# Mutating a minibinder against PilT

The target is the twitching motility protein PilT from Bacillota.

Target sequence: MIKLVCGKKGTGKTKRLIKMANESAKESLGDIVFIDSDVKYMLDLNHKIRYINAMEFEVKGIEMFHGFLCGLIAEDYDIEKIYIDAVYKIVDIDLSLLPEYIQRLESLANKFKIDFILSLNIEEKDIPESIRKYVI

Starting minibinder: MAEFKREQEELFKLVAPNARNGFAFRAYLKGLLILLDEGIITKEELEESFNIVVDRTIEEYRRRNQ

Co-folded model of the target and the binder:
Amino acid sequence: MIKLVCGKKGTGKTKRLIKMANESAKESLGDIVFIDSDVKYMLDLNHKIRYINAMEFEVKGIEMFHGFLCGLIAEDYDIEKIYIDAVYKIVDIDLSLLPEYIQRLESLANKFKIDFILSLNIEEKDIPESIRKYVI
Amino acid sequence: MAEFKREQEELFKLVAPNARNGFAFRAYLKGLLILLDEGIITKEELEESFNIVVDRTIEEYRRRNQ
């Protein structure tokens, strides 16, 4: 399952993601991963959450990040949810290509029964119509 | 040569300093290998990516020890 949290920078998306991740960690039987490009909020996360700074490992661009997600799944078969803050900073693709990228993520999600929750520093109205159904 | 291998091992520990970071580091390496096997990157590109991480670690270590 894919879920998108949208809005301009500074609208509380990261705090919303952190709250969702912490609630999931309390209720989940599987592992929760939180991927960030900034260490600013690391201390706000439940200690059971696997926190990862994507910038630490040169994980930039759509292919490198996709490989990294596959590597995470290969390393931990018990992953249930992956929260990704500011995903656009990591993949750095043109907005017109975002629907294709979301479809790739949905294929992973369906195959491995993982929920991806992504934040985007883009208002919902500016997101391609084909993927607005994932906005929460 | 043995000294060089020990230095590389210590640098890997700096890149993956604890169990949390060790998980991410192993996932990163598996990801590079998956991309290599699928033909998306070359061996040279894999090495370049890994070396960037190592170089950053060395620079930070040297900065702290000046």
């Amino acid at each position: 399952m894919i879920k998108l949290v949208c809005g301009k920078k500074g609208t509380g998306k990261t705090k919303r993601l952190i709250k969702m991740a912490n609630e999931s960690a309390k209720e989940s039987l599987g592992d929760i991963v939180f991927i960030d490009s900034d260490v600013k909020y690391m201390l706000d996360l439940n200690h059971k959450i696997r926190y990862i700074n994507a910038m630490e490992f040169e994980v930039k661009g759509i292919e490198m990040f996709h490989g990294f997600l596959c590597g995470l799944i290969a390393e931990d078969y018990d992953i249930e949810k992956i929260y990704i803050d500011a995903v656009y900073k990591i993949v750095d693709i043109d907005l017109s290509l975002l629907p294709e990228y979301i479809q790739r993520l949905e294929s992973l999600a369906n195959k491995f029964k993982i929920d991806f929750i992504l934040s985007l520093n883009i208002e919902e109205k500016d997101i391609p119509e084909s993927i607005r159904k994932y906005v929460i | 040569m043995a000294e060089f291998k020990r230095e590389q091992e210590e640098l890997f520990k700096l890149v993956a300093p604890n169990a949390r970071n060790g998980f991410a580091f192993r996932a990163y390496l598996k990801g590079l290998l998956i991309l290599l096997d699928e033909g998306i990157i070359t061996k040279e590109e894999l090495e370049e990516s890994f070396n960037i991480v190592v170089d950053r670690t060395i620079e930070e270590y040297r900065r702290r020890n000046q």

Nothing here has been assayed; all structures and effects on binding are computed predictions.

## 1. Asn21Leu

With Asn21Leu, the binder is expected to bind less tightly than the starting design, our first baseline. Asn21 sits in a binder loop and only grazes target Glu56 and Phe57. The leucine mutant cannot be placed reliably on the target. Such faint contacts explain little, though asparagine may suit the loop's shape better.

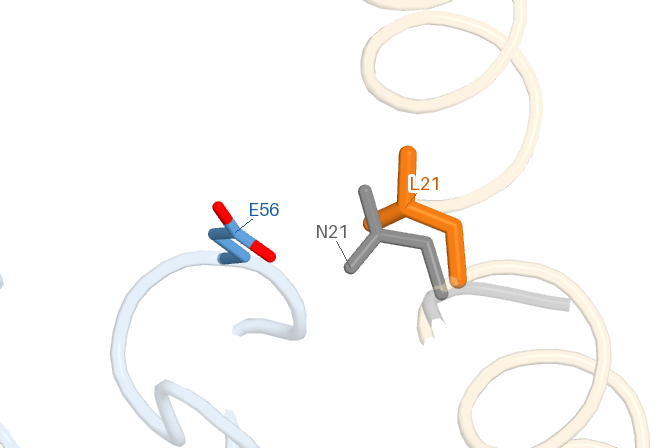
Asn21Leu, with the old side chain in gray, the new one in orange and target Glu56 in blue. Only one of the repeated predictions is pictured each time, with dashes for its possible hydrogen bonds; the text goes by what most predictions agree on, which may be fewer bonds.

## 2. Phe23His and Tyr28Phe

The bottom line on Phe23His with Tyr28Phe is much poorer predicted binding. Both lie in binder helix 2, where Phe23 rests against target Arg50, Ile52, Leu72, Glu75 and Asp76, and Tyr28 against target Phe57, Val59 and Phe68. The mutant has no clear binding mode. Histidine is more polar than the ring it replaces, and phenylalanine lacks tyrosine's hydroxyl; either could matter.

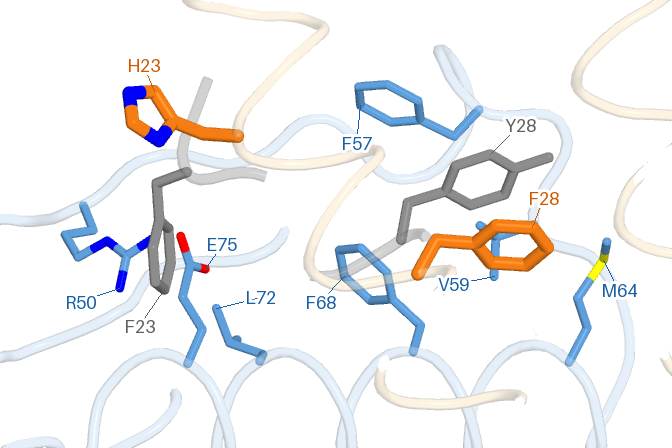
Phe23His and Tyr28Phe among target residues including Arg50, Phe57, Phe68 and Leu72.

## 3. Val15Ile and Ile52Ala

The binder is altered by Val15Ile and Ile52Ala, and its predicted grip stays about as it was. Position 15, in helix 1, has no lasting target contact either way. In helix 3, shortening binder Ile52 nearly removes its contact with target Glu58, while binder Arg56 gains one with target Glu56, perhaps compensating. Neither mutation is kept.

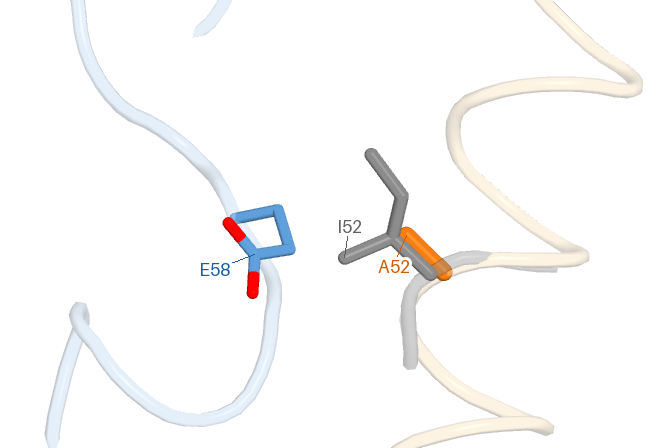
Binder Ile52Ala beside target Glu58.

## 4. Leu35Arg

If Leu35Arg were made, binding would probably be severely compromised. Leu35, in helix 2, lies against target Met64 and Gly67, and with arginine no convincing complex forms. This nonpolar patch likely offers a buried charge nothing in return for the water it sheds.

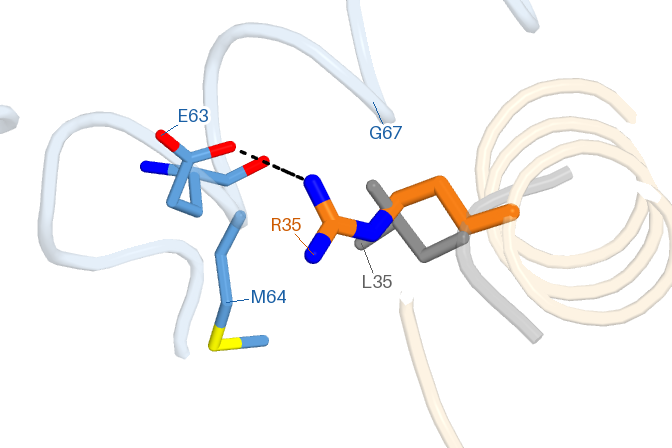
Leu35Arg with target Glu63, Met64 and Gly67.

## 5. Ser49Asn

Next is Ser49Asn, and the result is a tighter predicted binder than the baseline. Ser49, in helix 3, only brushes target Glu58 and Met64, whereas asparagine settles against both. Its extra reach seems to close a gap while staying polar beside a charged neighbor. This mutant becomes the baseline.

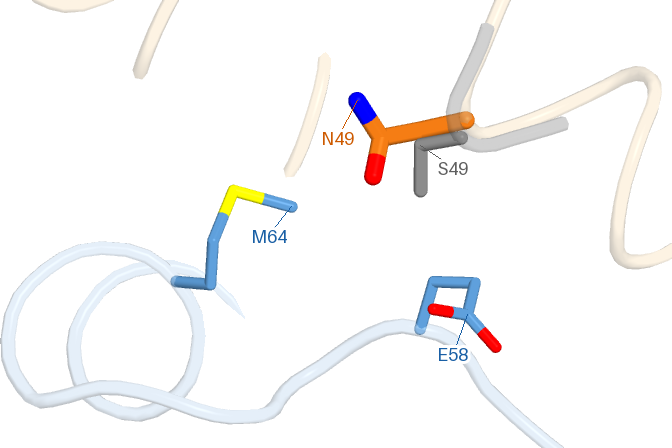
Ser49Asn with target Glu58 and Met64.

## 6. Ala27Glu

With Ala27Glu, the binder is expected to bind far less tightly. Ala27 tucks its methyl group from helix 2 against target Leu72, and the mutant loses any dependable placement. Glutamate is probably both too long and too charged for this hydrophobic spot.

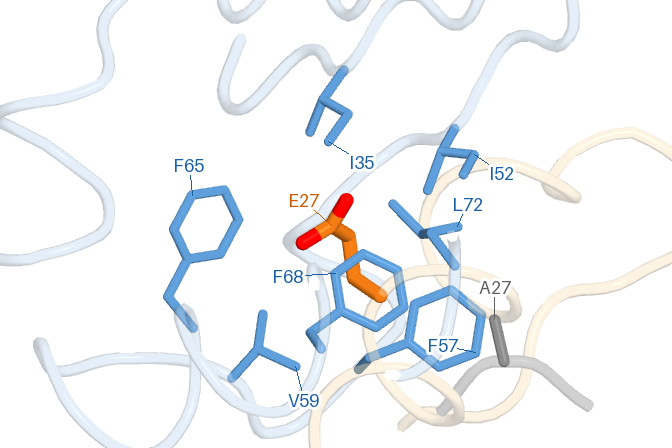
Ala27Glu laid onto the baseline's pose, amid target residues including Ile52, Phe57, Phe68 and Leu72.

## 7. Arg63Glu

For Arg63Glu, the bottom line is that predicted binding is essentially unaffected. Neither residue at this helix 3 position engages the target steadily, which likely explains why even a charge reversal is tolerated. The baseline keeps Arg63.

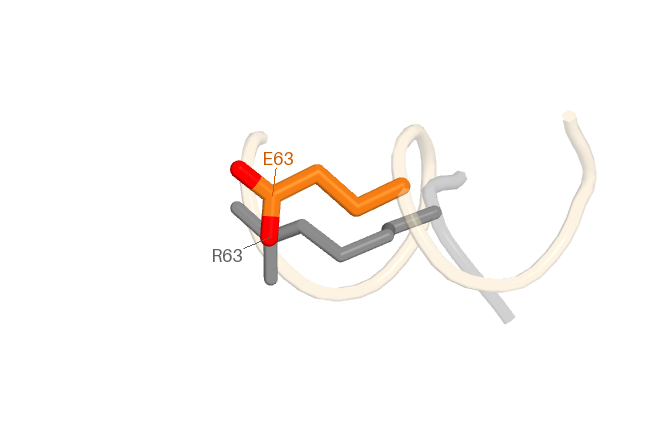
Arg63Glu, with no target residue near enough to draw.

## 8. Gly31Tyr

Gly31Tyr alters the binder, and its modelled grip is greatly loosened. Gly31, in helix 2, lightly meets target Gly67, Phe68 and Gly71; with tyrosine, the binder's position becomes uncertain. Glycine's lack of a side chain probably lets the helices approach closely, leaving no room for a ring.

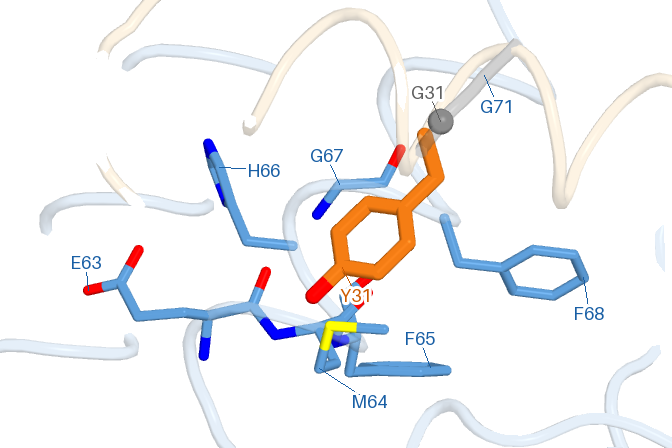
Gly31Tyr laid onto the baseline's pose, facing target residues including Gly67, Phe68 and Gly71.

## 9. Tyr28Ile and Ile41Leu

If Tyr28Ile and Ile41Leu were made, binding would probably suffer greatly. Binder Tyr28 spans target Phe57, Glu58, Val59 and Phe68, while the binder's loop residue Ile41 just reaches target Met64. No reliable complex emerges. Losing the aromatic ring is the likelier cause, but the pair does not isolate it.

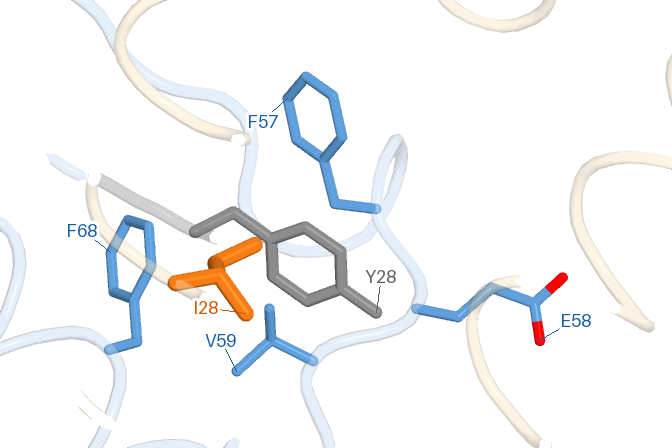
Tyr28Ile with target Phe57, Glu58, Val59 and Phe68.

## 10. Phe25Val

Here the mutation is Phe25Val, giving a far looser predicted binder than the baseline. Phe25, in helix 2, leans on target Phe57, and the valine mutant finds no well-defined fit. Valine is shorter and less comfortable in a helix, so both packing and helix stability may suffer.

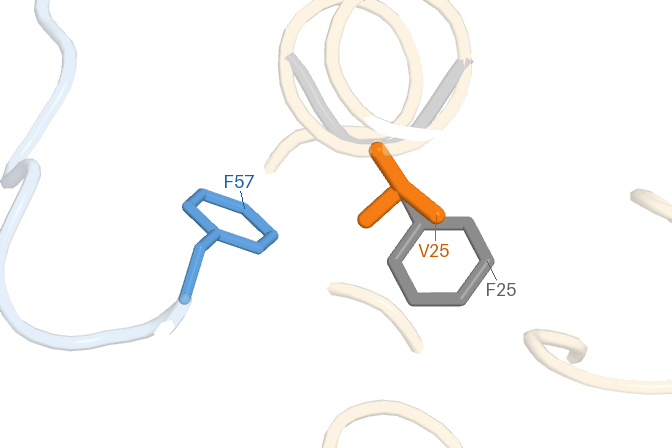
Phe25Val beside target Phe57.

## 11. Val54Ala

With Val54Ala, the binder is expected to bind more tightly. Neither residue at this helix 3 position keeps contact with the target. Elsewhere, binder Phe25 and Tyr28 lose their packing against target Phe57 and Val59, respectively. The contacts therefore do not explain the gain, though alanine's preference for helices might. Val54Ala joins Ser49Asn in the baseline.

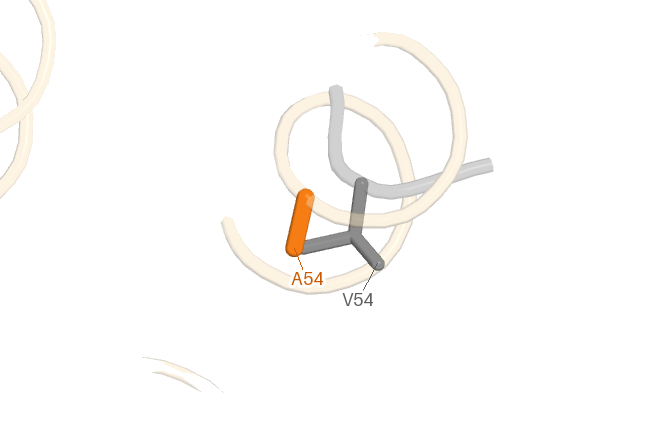
Val54Ala, with no target residue within drawing range.

## 12. Ile52Ser

The verdict on Ile52Ser is poorer predicted binding. Binder Ile52 lies against target Glu58, and serine hydrogen-bonds to it instead. Binder Phe25 and Arg56 gain packing against target Phe57 and Glu58, respectively, but binder Asn21 loses a hydrogen bond to the backbone of target Tyr51. Since alanine was tolerated here alongside Val15Ile, lost bulk alone is an unlikely cause; serine's polarity or the broken bond may matter more.

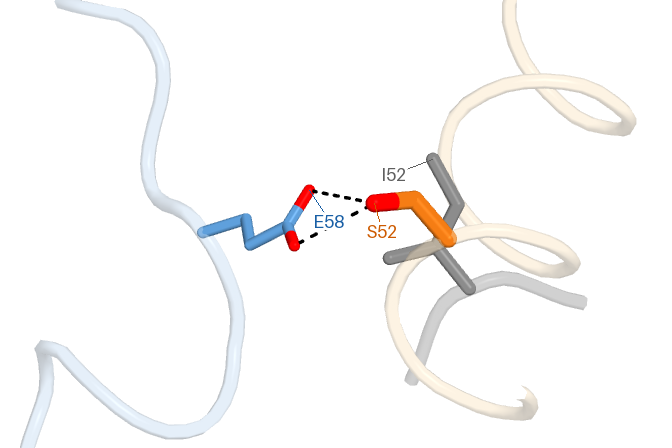
Binder Ile52Ser beside target Glu58.

## 13. Lys30Val

The binder takes on Lys30Val, and its computed grip is much weakened. Lys30, in helix 2, runs along target Ala74 and Glu75 and forms a salt bridge with the latter. Valine instead contacts target Gly71, which binder Ala27 now also meets. That packing apparently cannot replace lysine's reach and charge.

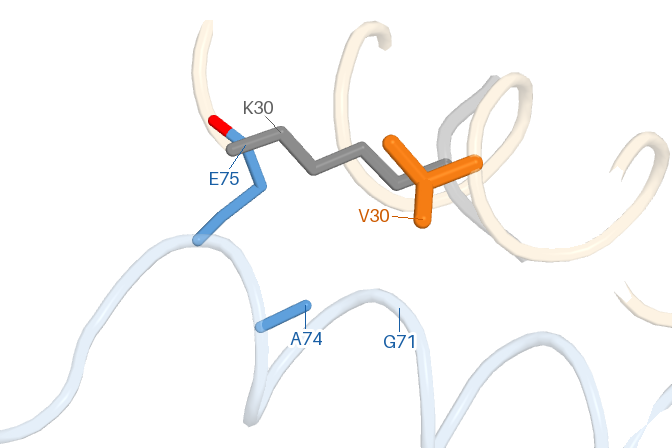
Lys30Val with target Gly71, Ala74 and Glu75.

## 14. Ile40Val

If Ile40Val were made, binding would probably be little changed. Both side chains rest against target Glu63 from a binder loop, so isoleucine's extra carbon seems dispensable. The baseline retains Ile40.

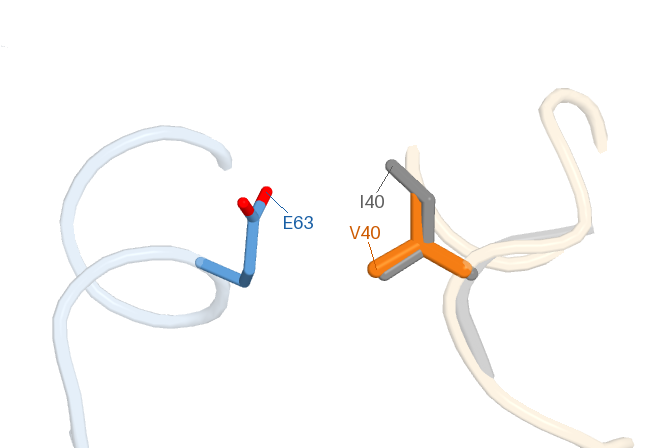
Ile40Val beside target Glu63.

## 15. Phe23Ser

Under evaluation now is Phe23Ser, and the mutant is predicted to bind far more loosely than the baseline. It cannot be docked with any certainty. Small, polar serine presumably fails to cover target Ile52 and Leu72 and the surrounding Arg50, Glu75 and Asp76 as the ring does. Unlike mutant 2, this isolates the importance of binder Phe23.

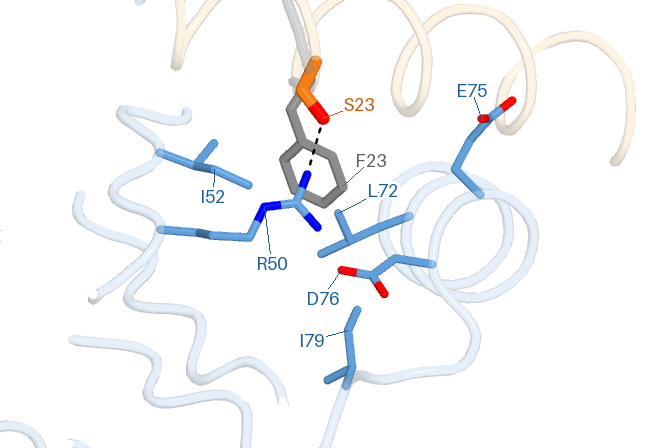
Phe23Ser with target Arg50, Ile52, Leu72, Glu75, Asp76 and Ile79.

## 16. Arg26Phe

With Arg26Phe, the binder is expected to bind much less tightly. Arg26, a helical turn from binder Lys30, also lies against target Glu75 and forms a salt bridge with it. The mutant has no trustworthy binding arrangement, plausibly because an uncharged ring is a poor partner for a carboxylate.

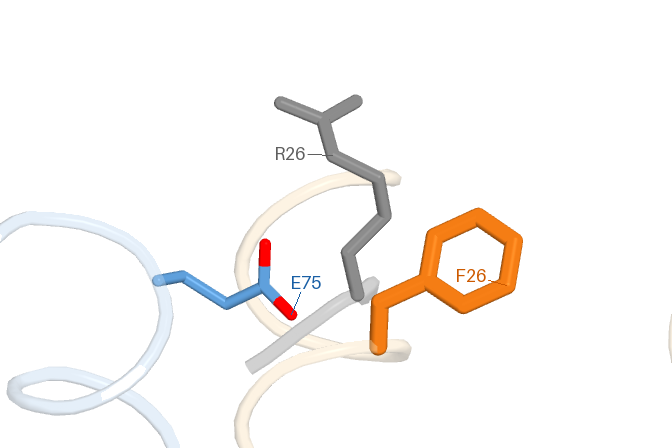
Arg26Phe beside target Glu75.

## 17. Lys5Arg and Leu11Lys

The bottom line on Lys5Arg with Leu11Lys is improved predicted binding. Both sit in helix 1, without persistent target contacts before or after, so the interface offers no explanation. Added positive charge might suit the acidic binding site from a distance, but neither mutation can be credited alone. Both enter the baseline.

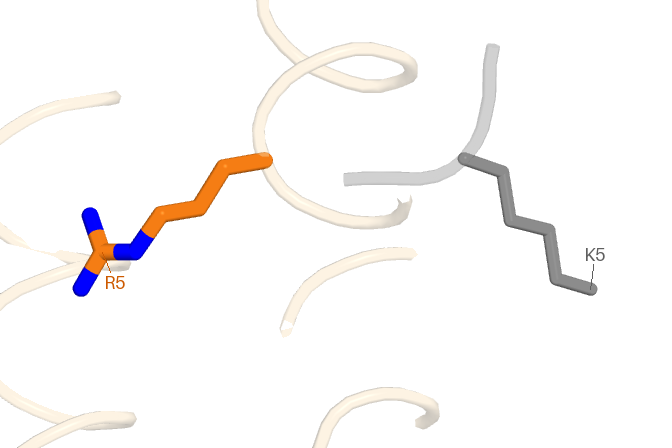
Lys5Arg, with the old binder laid onto the new pose and no target residue close enough to draw.

## 18. Gly22Ala

The binder is changed by Gly22Ala, leaving its predicted grip about the same. Neither residue at this helix 2 position holds a target contact, although neighboring Phe23 loses its contact with target Ile52. There seems to be room for a methyl group but no benefit, and Gly22 stays.

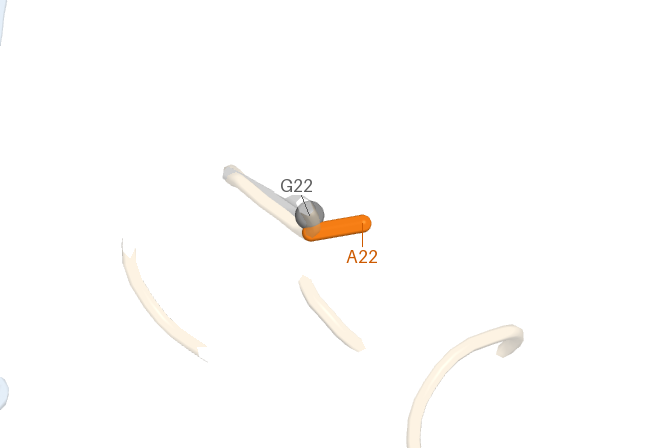
Gly22Ala, with no target residue near enough to show.

## 19. Gln8Met

If Gln8Met were made, binding would probably be largely untouched. Position 8, in helix 1, makes no regular contact with the target as either residue, so the added hydrophobicity presumably finds no partner there. The mutation is not carried forward.

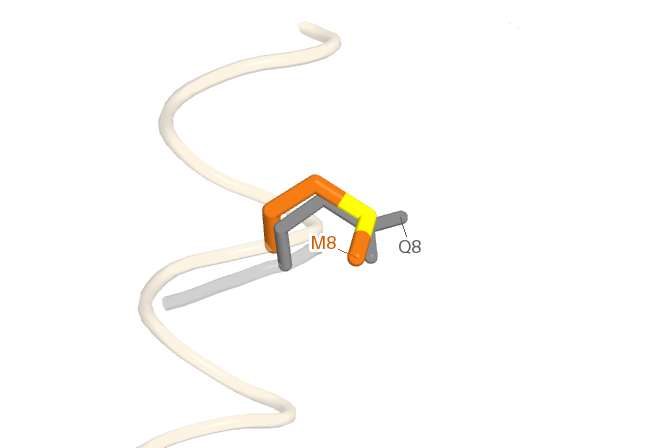
Gln8Met, with no target residue in drawing range.

## What the predictions favor for PilT

The best design is mutant 17, which carries Lys5Arg, Leu11Lys, Ser49Asn and Val54Ala. It is predicted to bind far better than the start, with a confidently modelled interface.

Final sequence: MAEFRREQEEKFKLVAPNARNGFAFRAYLKGLLILLDEGIITKEELEENFNIVADRTIEEYRRRNQ

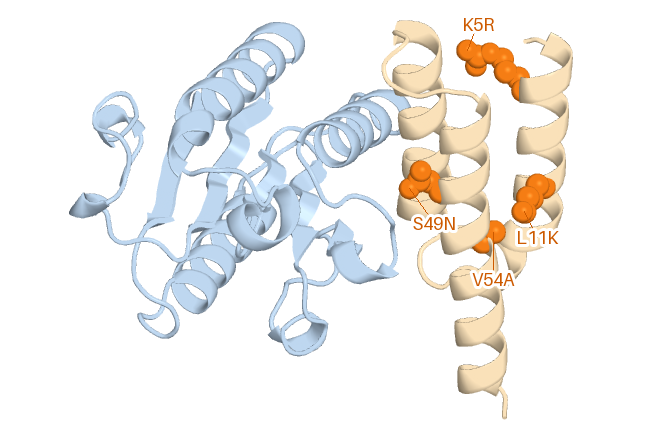
The final complex, with the target pale blue, the binder pale orange and side chains that differ from the start as orange spheres.

The predictions favor an interface carried by binder helix 2. Aromatic Phe23, Phe25 and probably Tyr28 suit the hydrophobic surface around target Ile52, Phe57, Phe68 and Leu72, while nonpolar binder Leu35 covers target Met64 and Gly67. Binder positions 27 and 31 appear to need small residues, and positions 26 and 30 long, positive side chains to pair with target Glu75.

At the edges, the predictions favor asparagine at binder positions 21 and 49: in the final complex, the first hydrogen-bonds to the backbone of target Tyr51 and the second rests against target Met64. Binder Ala54 and the Arg5 and Lys11 pair are favored without steady target contact, so positions outside the interface also deserve attention.

The changes to avoid, by these predictions, are shrinking the binder's helix 2 aromatics, crowding positions 27 or 31, putting charge at 27 or 35, placing serine at 52, and replacing either partner of target Glu75 with a hydrophobic residue.